Student: A phenylalanine sits in a loop at this site, amid a crowd of acidic residues. It belongs to our target, NFATC2-interacting protein from Percomorphaceae, perhaps just one domain of it.

The target sequence is: MAAEDSSATKSSSSLTVRLQSKDRDSSQEFSLHRDAPLGSIFSQYMSKMSAPAKSKVRFHFDGCKVTDRQTPAQLDMEDGDIIEVWT

The starting nanobody is: QVQLVESGGGSVQAGGSLRLSCAASGYTISNLPKGWFRQAPGKEREGVAALRVRSGRTYYADSVKGRFTVSLDNAKNTVYLQMNSLKPEDTALYYCAALNPAGISRLRASSVLYWGQGTQVTVSA

Modelled complex:
Amino acid sequence: MAAEDSSATKSSSSLTVRLQSKDRDSSQEFSLHRDAPLGSIFSQYMSKMSAPAKSKVRFHFDGCKVTDRQTPAQLDMEDGDIIEVWT
Amino acid sequence: QVQLVESGGGSVQAGGSLRLSCAASGYTISNLPKGWFRQAPGKEREGVAALRVRSGRTYYADSVKGRFTVSLDNAKNTVYLQMNSLKPEDTALYYCAALNPAGISRLRASSVLYWGQGTQVTVSA
């Protein structure tokens, strides 16, 4: 078993994604694994919102609507990328 | 309404340079990644280069790395392809494209949401 070096030059498995809302003049940063569904951070972002408000939220990346099942890896996202939130 | 209008194609001798332009219009595509694809006679359409408008990151086919540069003038909504050290094998119809960000690094034609009409580039020996 070779020495473990998960922090070294191997591909980074986690990234920071910023969810930014112009409607609410707000942004939040989240860390997640590149293979994790975006739904995990969408749920965190919406956790304090009412059910009617949640139903209006839409997420876009590079001008395309994104779904909770998509992952940063599938979207070729990189550290610090922004998902736009519309309400 | 979406428009992608290429210009700057033409004929050049091997070793020469050309700069292609693509004027993009329509708010629907303003934030979408932009790219260049090409099709030589008898070949499949292949990706050449792409740029993510929001981040500025770029991607290139191996065959053009070091010779071609994709860039954006955001104020004019215009994407450029600077083609240096041109070879006869670069002869093709070049298309501007607006792309889905998913899979952009692989430059696949299946990621293209909107195509331009194409501009011809011919490189003579």

How do they meet?

Tutor: All structures and binding effects here are computed, not measured. Numbering runs sequentially along each chain. That phenylalanine is the target's F61, and the nanobody's CDR3 covers it and reaches L75 and D76. CDR1 touches the target's D62 and G63, while CDR2 arginines pair with its D62, E78, D81 and E84. Every mutation is in the nanobody, and each mutant is compared with the template, the best design so far.

Student: Does binding survive A102→V intact?

Tutor: No, it is predicted to weaken. Both side chains lie against the target's L75, but the neighbouring CDR3 residue I104 loses its backbone hydrogen bond to D76, and the binder's R54 stops packing on D62. Valine's branching may nudge the loop.

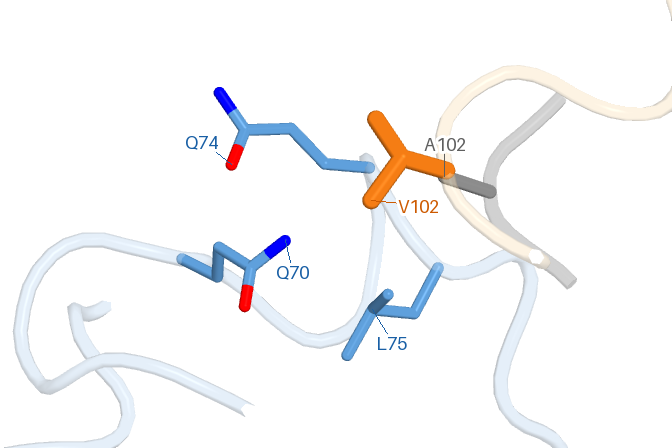
A102→V near target Q70, Q74 and L75, with the old side chain gray, the new one orange and target residues blue. Each close-up shows one of several predicted models, with close polar atoms joined by dashes; some don't hold up in repeat predictions, and the text doesn't count them.

Student: Is binding lost with S105→T?

Tutor: No, the prediction is about level, so the template stands. Threonine keeps this CDR3 position's hydrogen bonds to target D76 and adds some packing. Elsewhere, the salt bridge to D81 passes from the binder's R52 to R57.

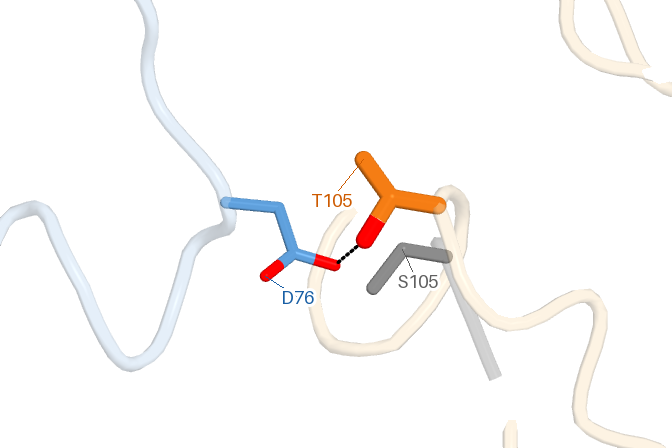
S105→T beside target D76.

Student: Give me a call on P101→A: keep, cut or indifferent?

Tutor: Cut; predicted binding is far worse. This CDR3 proline rests on the target's F61, D62 and C64, and with alanine no reliable arrangement emerges. The ring probably supplies both contact surface and loop stiffness.

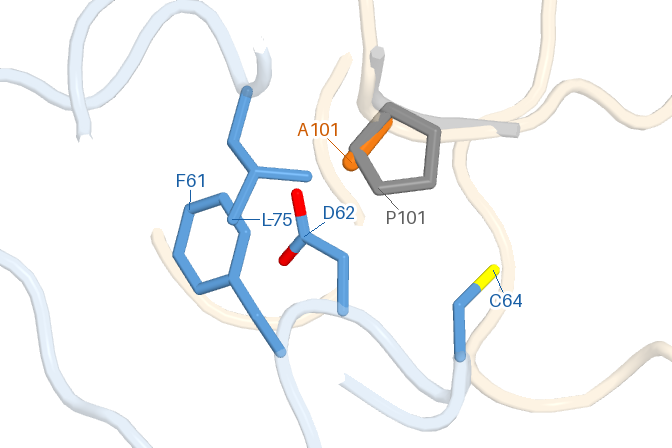
P101→A with target F61, D62, C64 and L75.

Student: Is the mutant with P33→R, N100→L and P101→V a better binder than the template?

Tutor: No, it is modelled as far poorer, with no dependable fit. In the template, CDR1's P33 leans on target D62, and N100 only grazes C64. Losing P101 could be enough, but the mutations aren't separated.

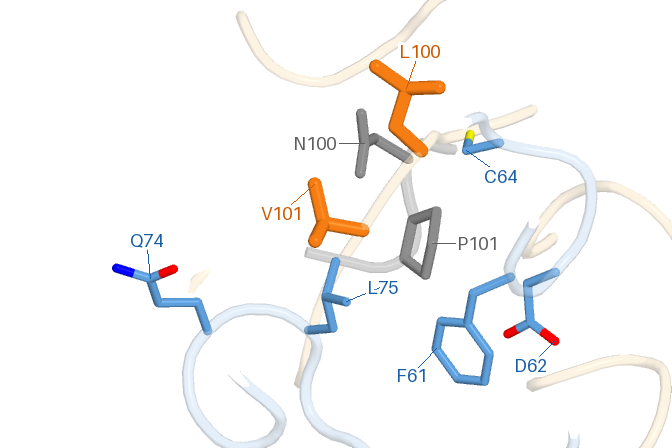
P101→V and N100→L, overlaid on the earlier pose, near target F61, D62, C64, Q74 and L75.

Student: How is binding affected by G103→F?

Tutor: Negatively, by prediction. The CDR3 glycine's backbone hydrogen-bonds to target D76, whereas phenylalanine packs on Q74 and bonds backbone to backbone with it. The binder's R52 also loses D81, Y59 loses E78, and A102 leaves L75. The bulk seems to shift the whole fit.

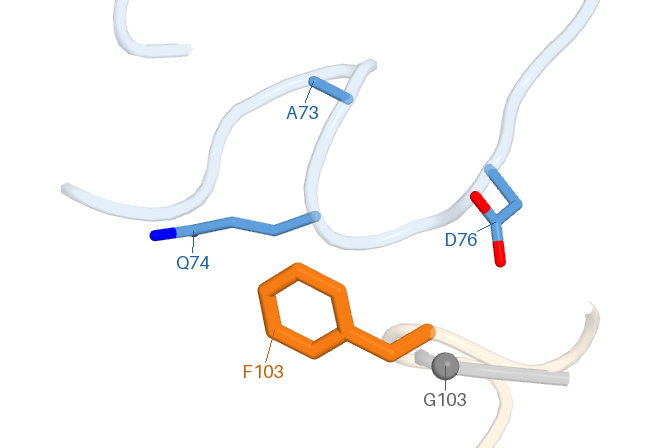
G103→F near target A73, Q74 and D76.

Student: What would you expect from P101→K with I104→V?

Tutor: Probably much weaker binding, and the complex becomes uncertain. The template's I104 packs and hydrogen-bonds against target D76, which valine might still manage. Lysine trades the proline ring for a flexible, charged chain beside F61, so I suspect it more, without proof.

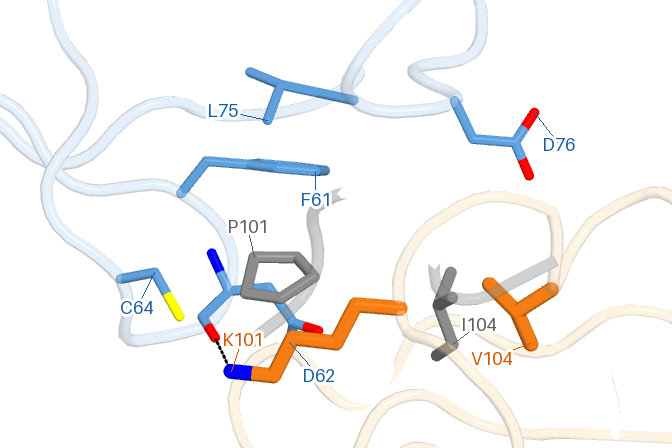
P101→K and I104→V with target F61, D62, C64, L75 and D76.

Student: Does binding survive R54→V intact?

Tutor: Yes, and it is predicted to improve, making this the template. The CDR2 arginine packs on target D62 and forms a salt bridge with E84; valine instead sits on I82 and E84, in a strand. The binder's R57 also gains bonds to D79 and D81. A compact nonpolar contact may be worth more here than an ion pair competing with water.

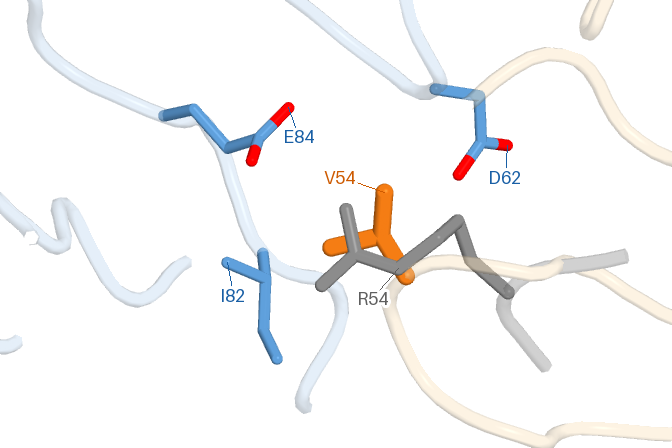
R54→V with target D62, I82 and E84.

Student: Is binding lost with P101→Y, S105→K and L107→I?

Tutor: No, the predictions show a gain, and all three carry forward. Tyrosine retains proline's contacts with target F61, D62 and C64 and extends to L75, as suits a broad ring on a largely nonpolar patch. Lysine replaces serine's hydrogen bonds to D76 with a salt bridge and lies along E78. Position 107 makes no lasting contact either way. The credit can't be divided.

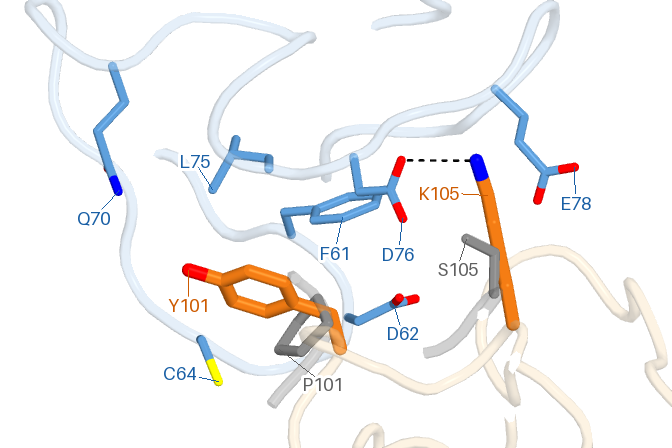
P101→Y and S105→K among target F61, D62, C64, Q70, L75, D76 and E78.

Student: Keep, cut or indifferent on R52→H?

Tutor: Cut; computed binding falls sharply, with no convincing placement. In the template, this CDR2 arginine forms salt bridges with both D62 and E78 of the target. Histidine is shorter and mostly neutral, so it probably cannot span them.

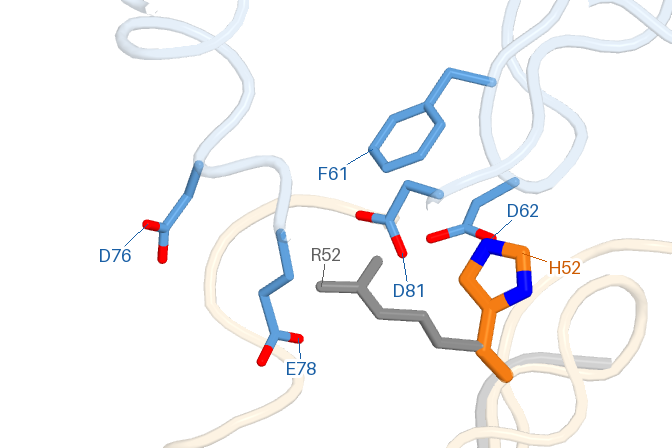
R52→H, overlaid on the earlier pose, near target F61, D62, D76, E78 and D81.

Student: Does V54→G make a better binder?

Tutor: No, a much poorer one in the prediction, and its position on the target is unresolved. Glycine removes the side chain covering target I82 and E84, and may loosen CDR2 too.

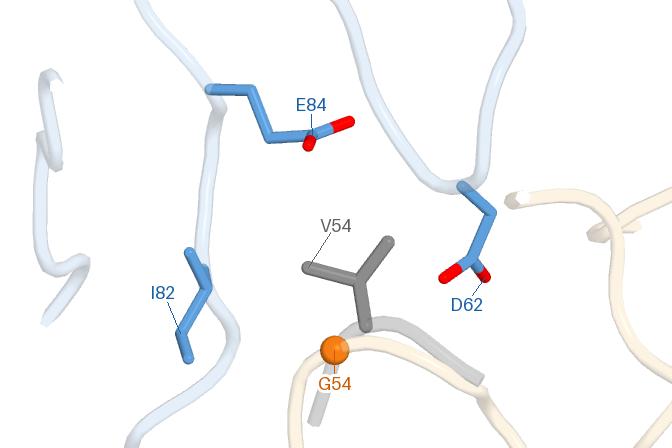
V54→G, overlaid on the earlier pose, near target D62, I82 and E84.

Student: How is binding affected by V54→S with I107→D?

Tutor: Very negatively, as modelled, with no trustworthy complex. Serine is a small, polar substitute for valine against target I82. The binder's I107 has no stable contact, but aspartate brings negative charge toward an acidic site. Either could hurt.

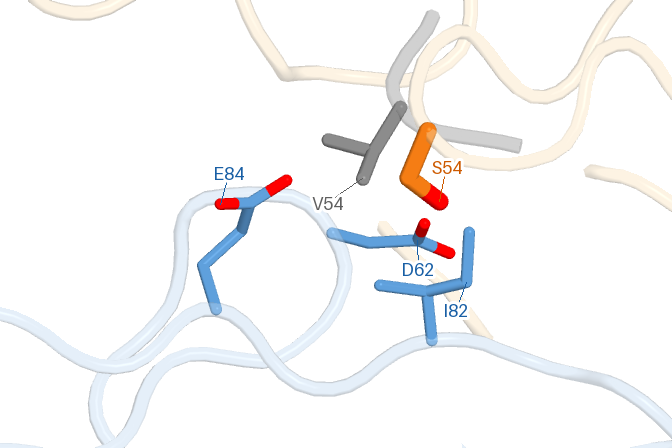
V54→S with target D62, I82 and E84.

Student: What should N31→R, P33→Y and Y59→I do?

Tutor: Probably weaken binding greatly; the mutant finds no clear seat. In the template, CDR1's N31 hydrogen-bonds to target E84, P33 rests on D62, and CDR2's Y59 hydrogen-bonds to E78. Isoleucine has no hydroxyl for that bond, and the other replacements are bulkier, but no single culprit is identifiable.

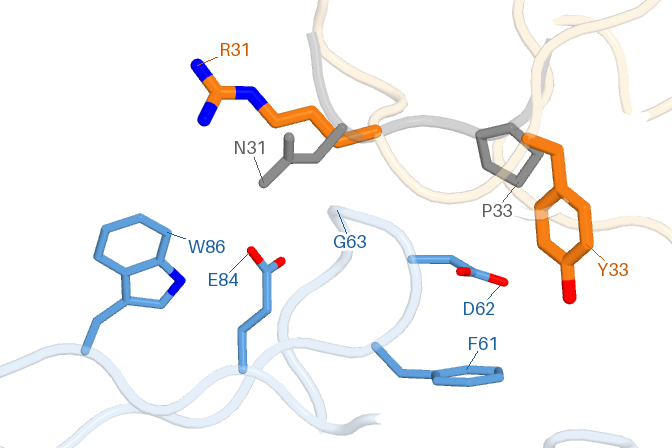
N31→R and P33→Y, overlaid on the earlier pose, near target F61, D62, G63, E84 and W86.

Student: Does binding survive T28→A with A102→L?

Tutor: Yes, it improves in the prediction, and both enter the template. CDR1's position 28 has no consistent contact before or after. A102 has none in the outgoing template, and leucine merely brushes target Q74, L75 and D76. Such light contacts don't really explain the gain.

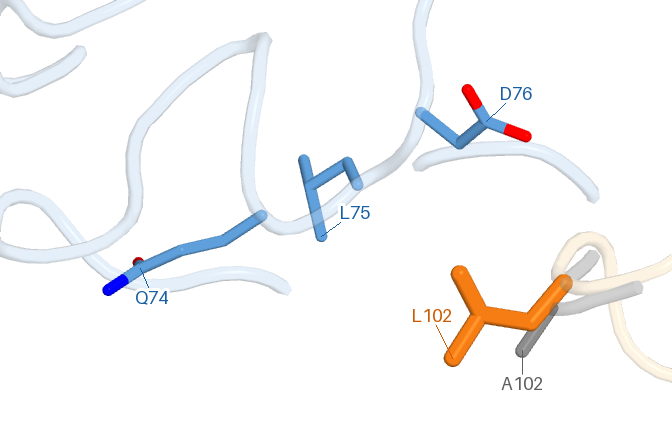
A102→L near target Q74, L75 and D76.

Student: Is binding lost with P33→F, L102→F and R106→V?

Tutor: Yes, predicted binding declines steeply, and no credible pose remains. Large rings replace the proline on target D62 and the leucine skimming Q74 to D76, which may crowd the interface. CDR3's R106 has no regular partner, though its charge may complement the acidic surface. The effects are entangled.

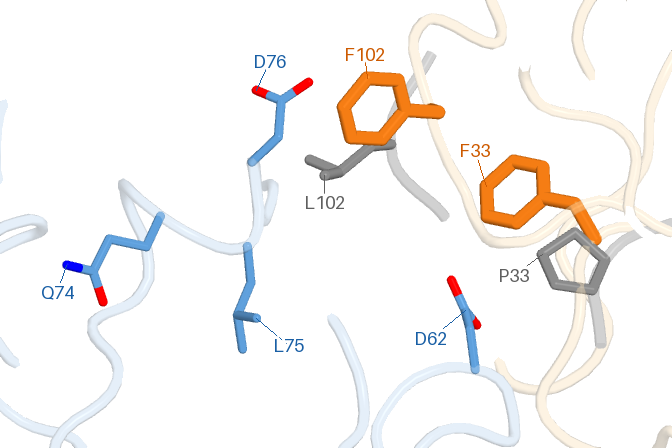
L102→F and P33→F, overlaid on the earlier pose, near target D62, Q74, L75 and D76.

Student: Your call on V54→R with Y101→R?

Tutor: Cut; binding is predicted to be far worse. R54 regains its salt bridge to target E84 but leaves I82. R101 keeps tyrosine's packing partners and adds hydrogen bonds to the backbone of F61, C64 and K65, while the binder's N31 and L32 lose E84 and G63. Burying charge may cost more than the bonds repay. Valine already beats arginine at 54 on its own, so R101's share is unclear.

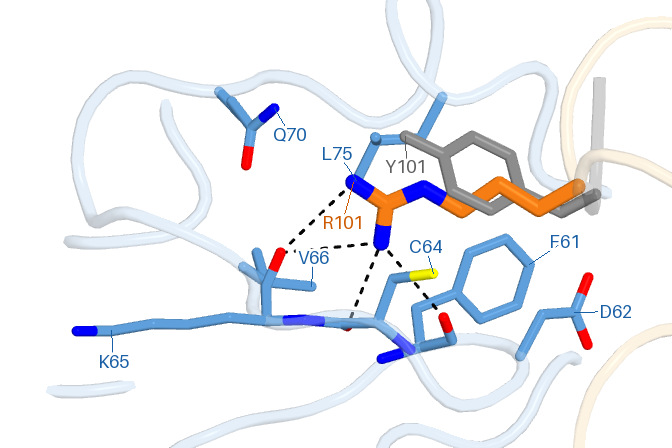
Y101→R with target F61, D62, C64, K65, V66, Q70 and L75.

Student: Is the V54→L, L102→Y mutant better than the template?

Tutor: No, its computed binding is far poorer. Leucine still lies on target I82 and E84, tyrosine only grazes D76, and the binder's R52 even gains a salt bridge to D81. The contacts don't account for so large a drop, though either larger side chain might fit awkwardly.

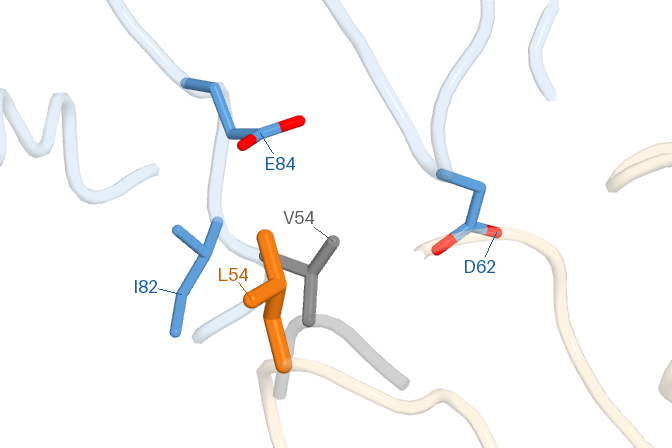
V54→L with target D62, I82 and E84.

Student: Which design comes out best, then?

Tutor: The template carrying T28→A, R54→V, P101→Y, A102→L, S105→K and L107→I. It is predicted to bind far better than the start, with a confidently modelled interface.

Its sequence is: QVQLVESGGGSVQAGGSLRLSCAASGYAISNLPKGWFRQAPGKEREGVAALRVVSGRTYYADSVKGRFTVSLDNAKNTVYLQMNSLKPEDTALYYCAALNYLGIKRIRASSVLYWGQGTQVTVSA

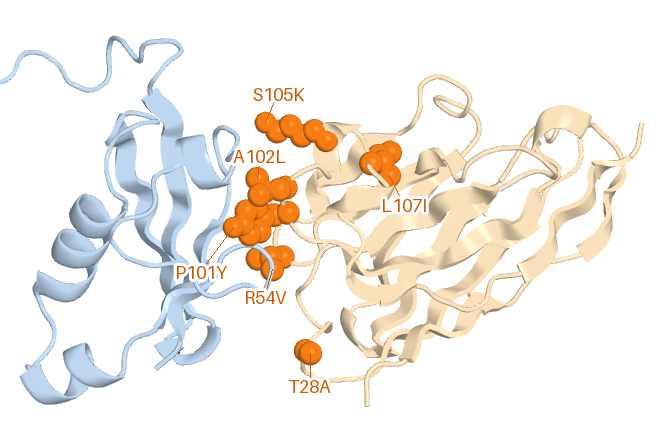
The final complex, target pale blue and binder pale orange, with side chains that differ from the start as orange spheres.

Student: So what does this target want from a binder?

Tutor: The predictions favor nonpolar contacts framed by partners for its acids. On the binder, that means a ring at 101, tyrosine in the best design, over target F61, C64 and L75; compact valine at 54 on I82; and arginine at 52 between D62 and E78. Binder R57, Y59, K105 and N31 serve the remaining acidic contacts, though none of these four is tested alone.

They disfavor shrinking 101 or 54, arginine at 54, histidine at 52, valine at 102 and bulk at 103. Replacing P33, putting a positive charge at 101 and placing aromatics at 102 also fare badly, but only alongside other mutations, so those warnings are less certain.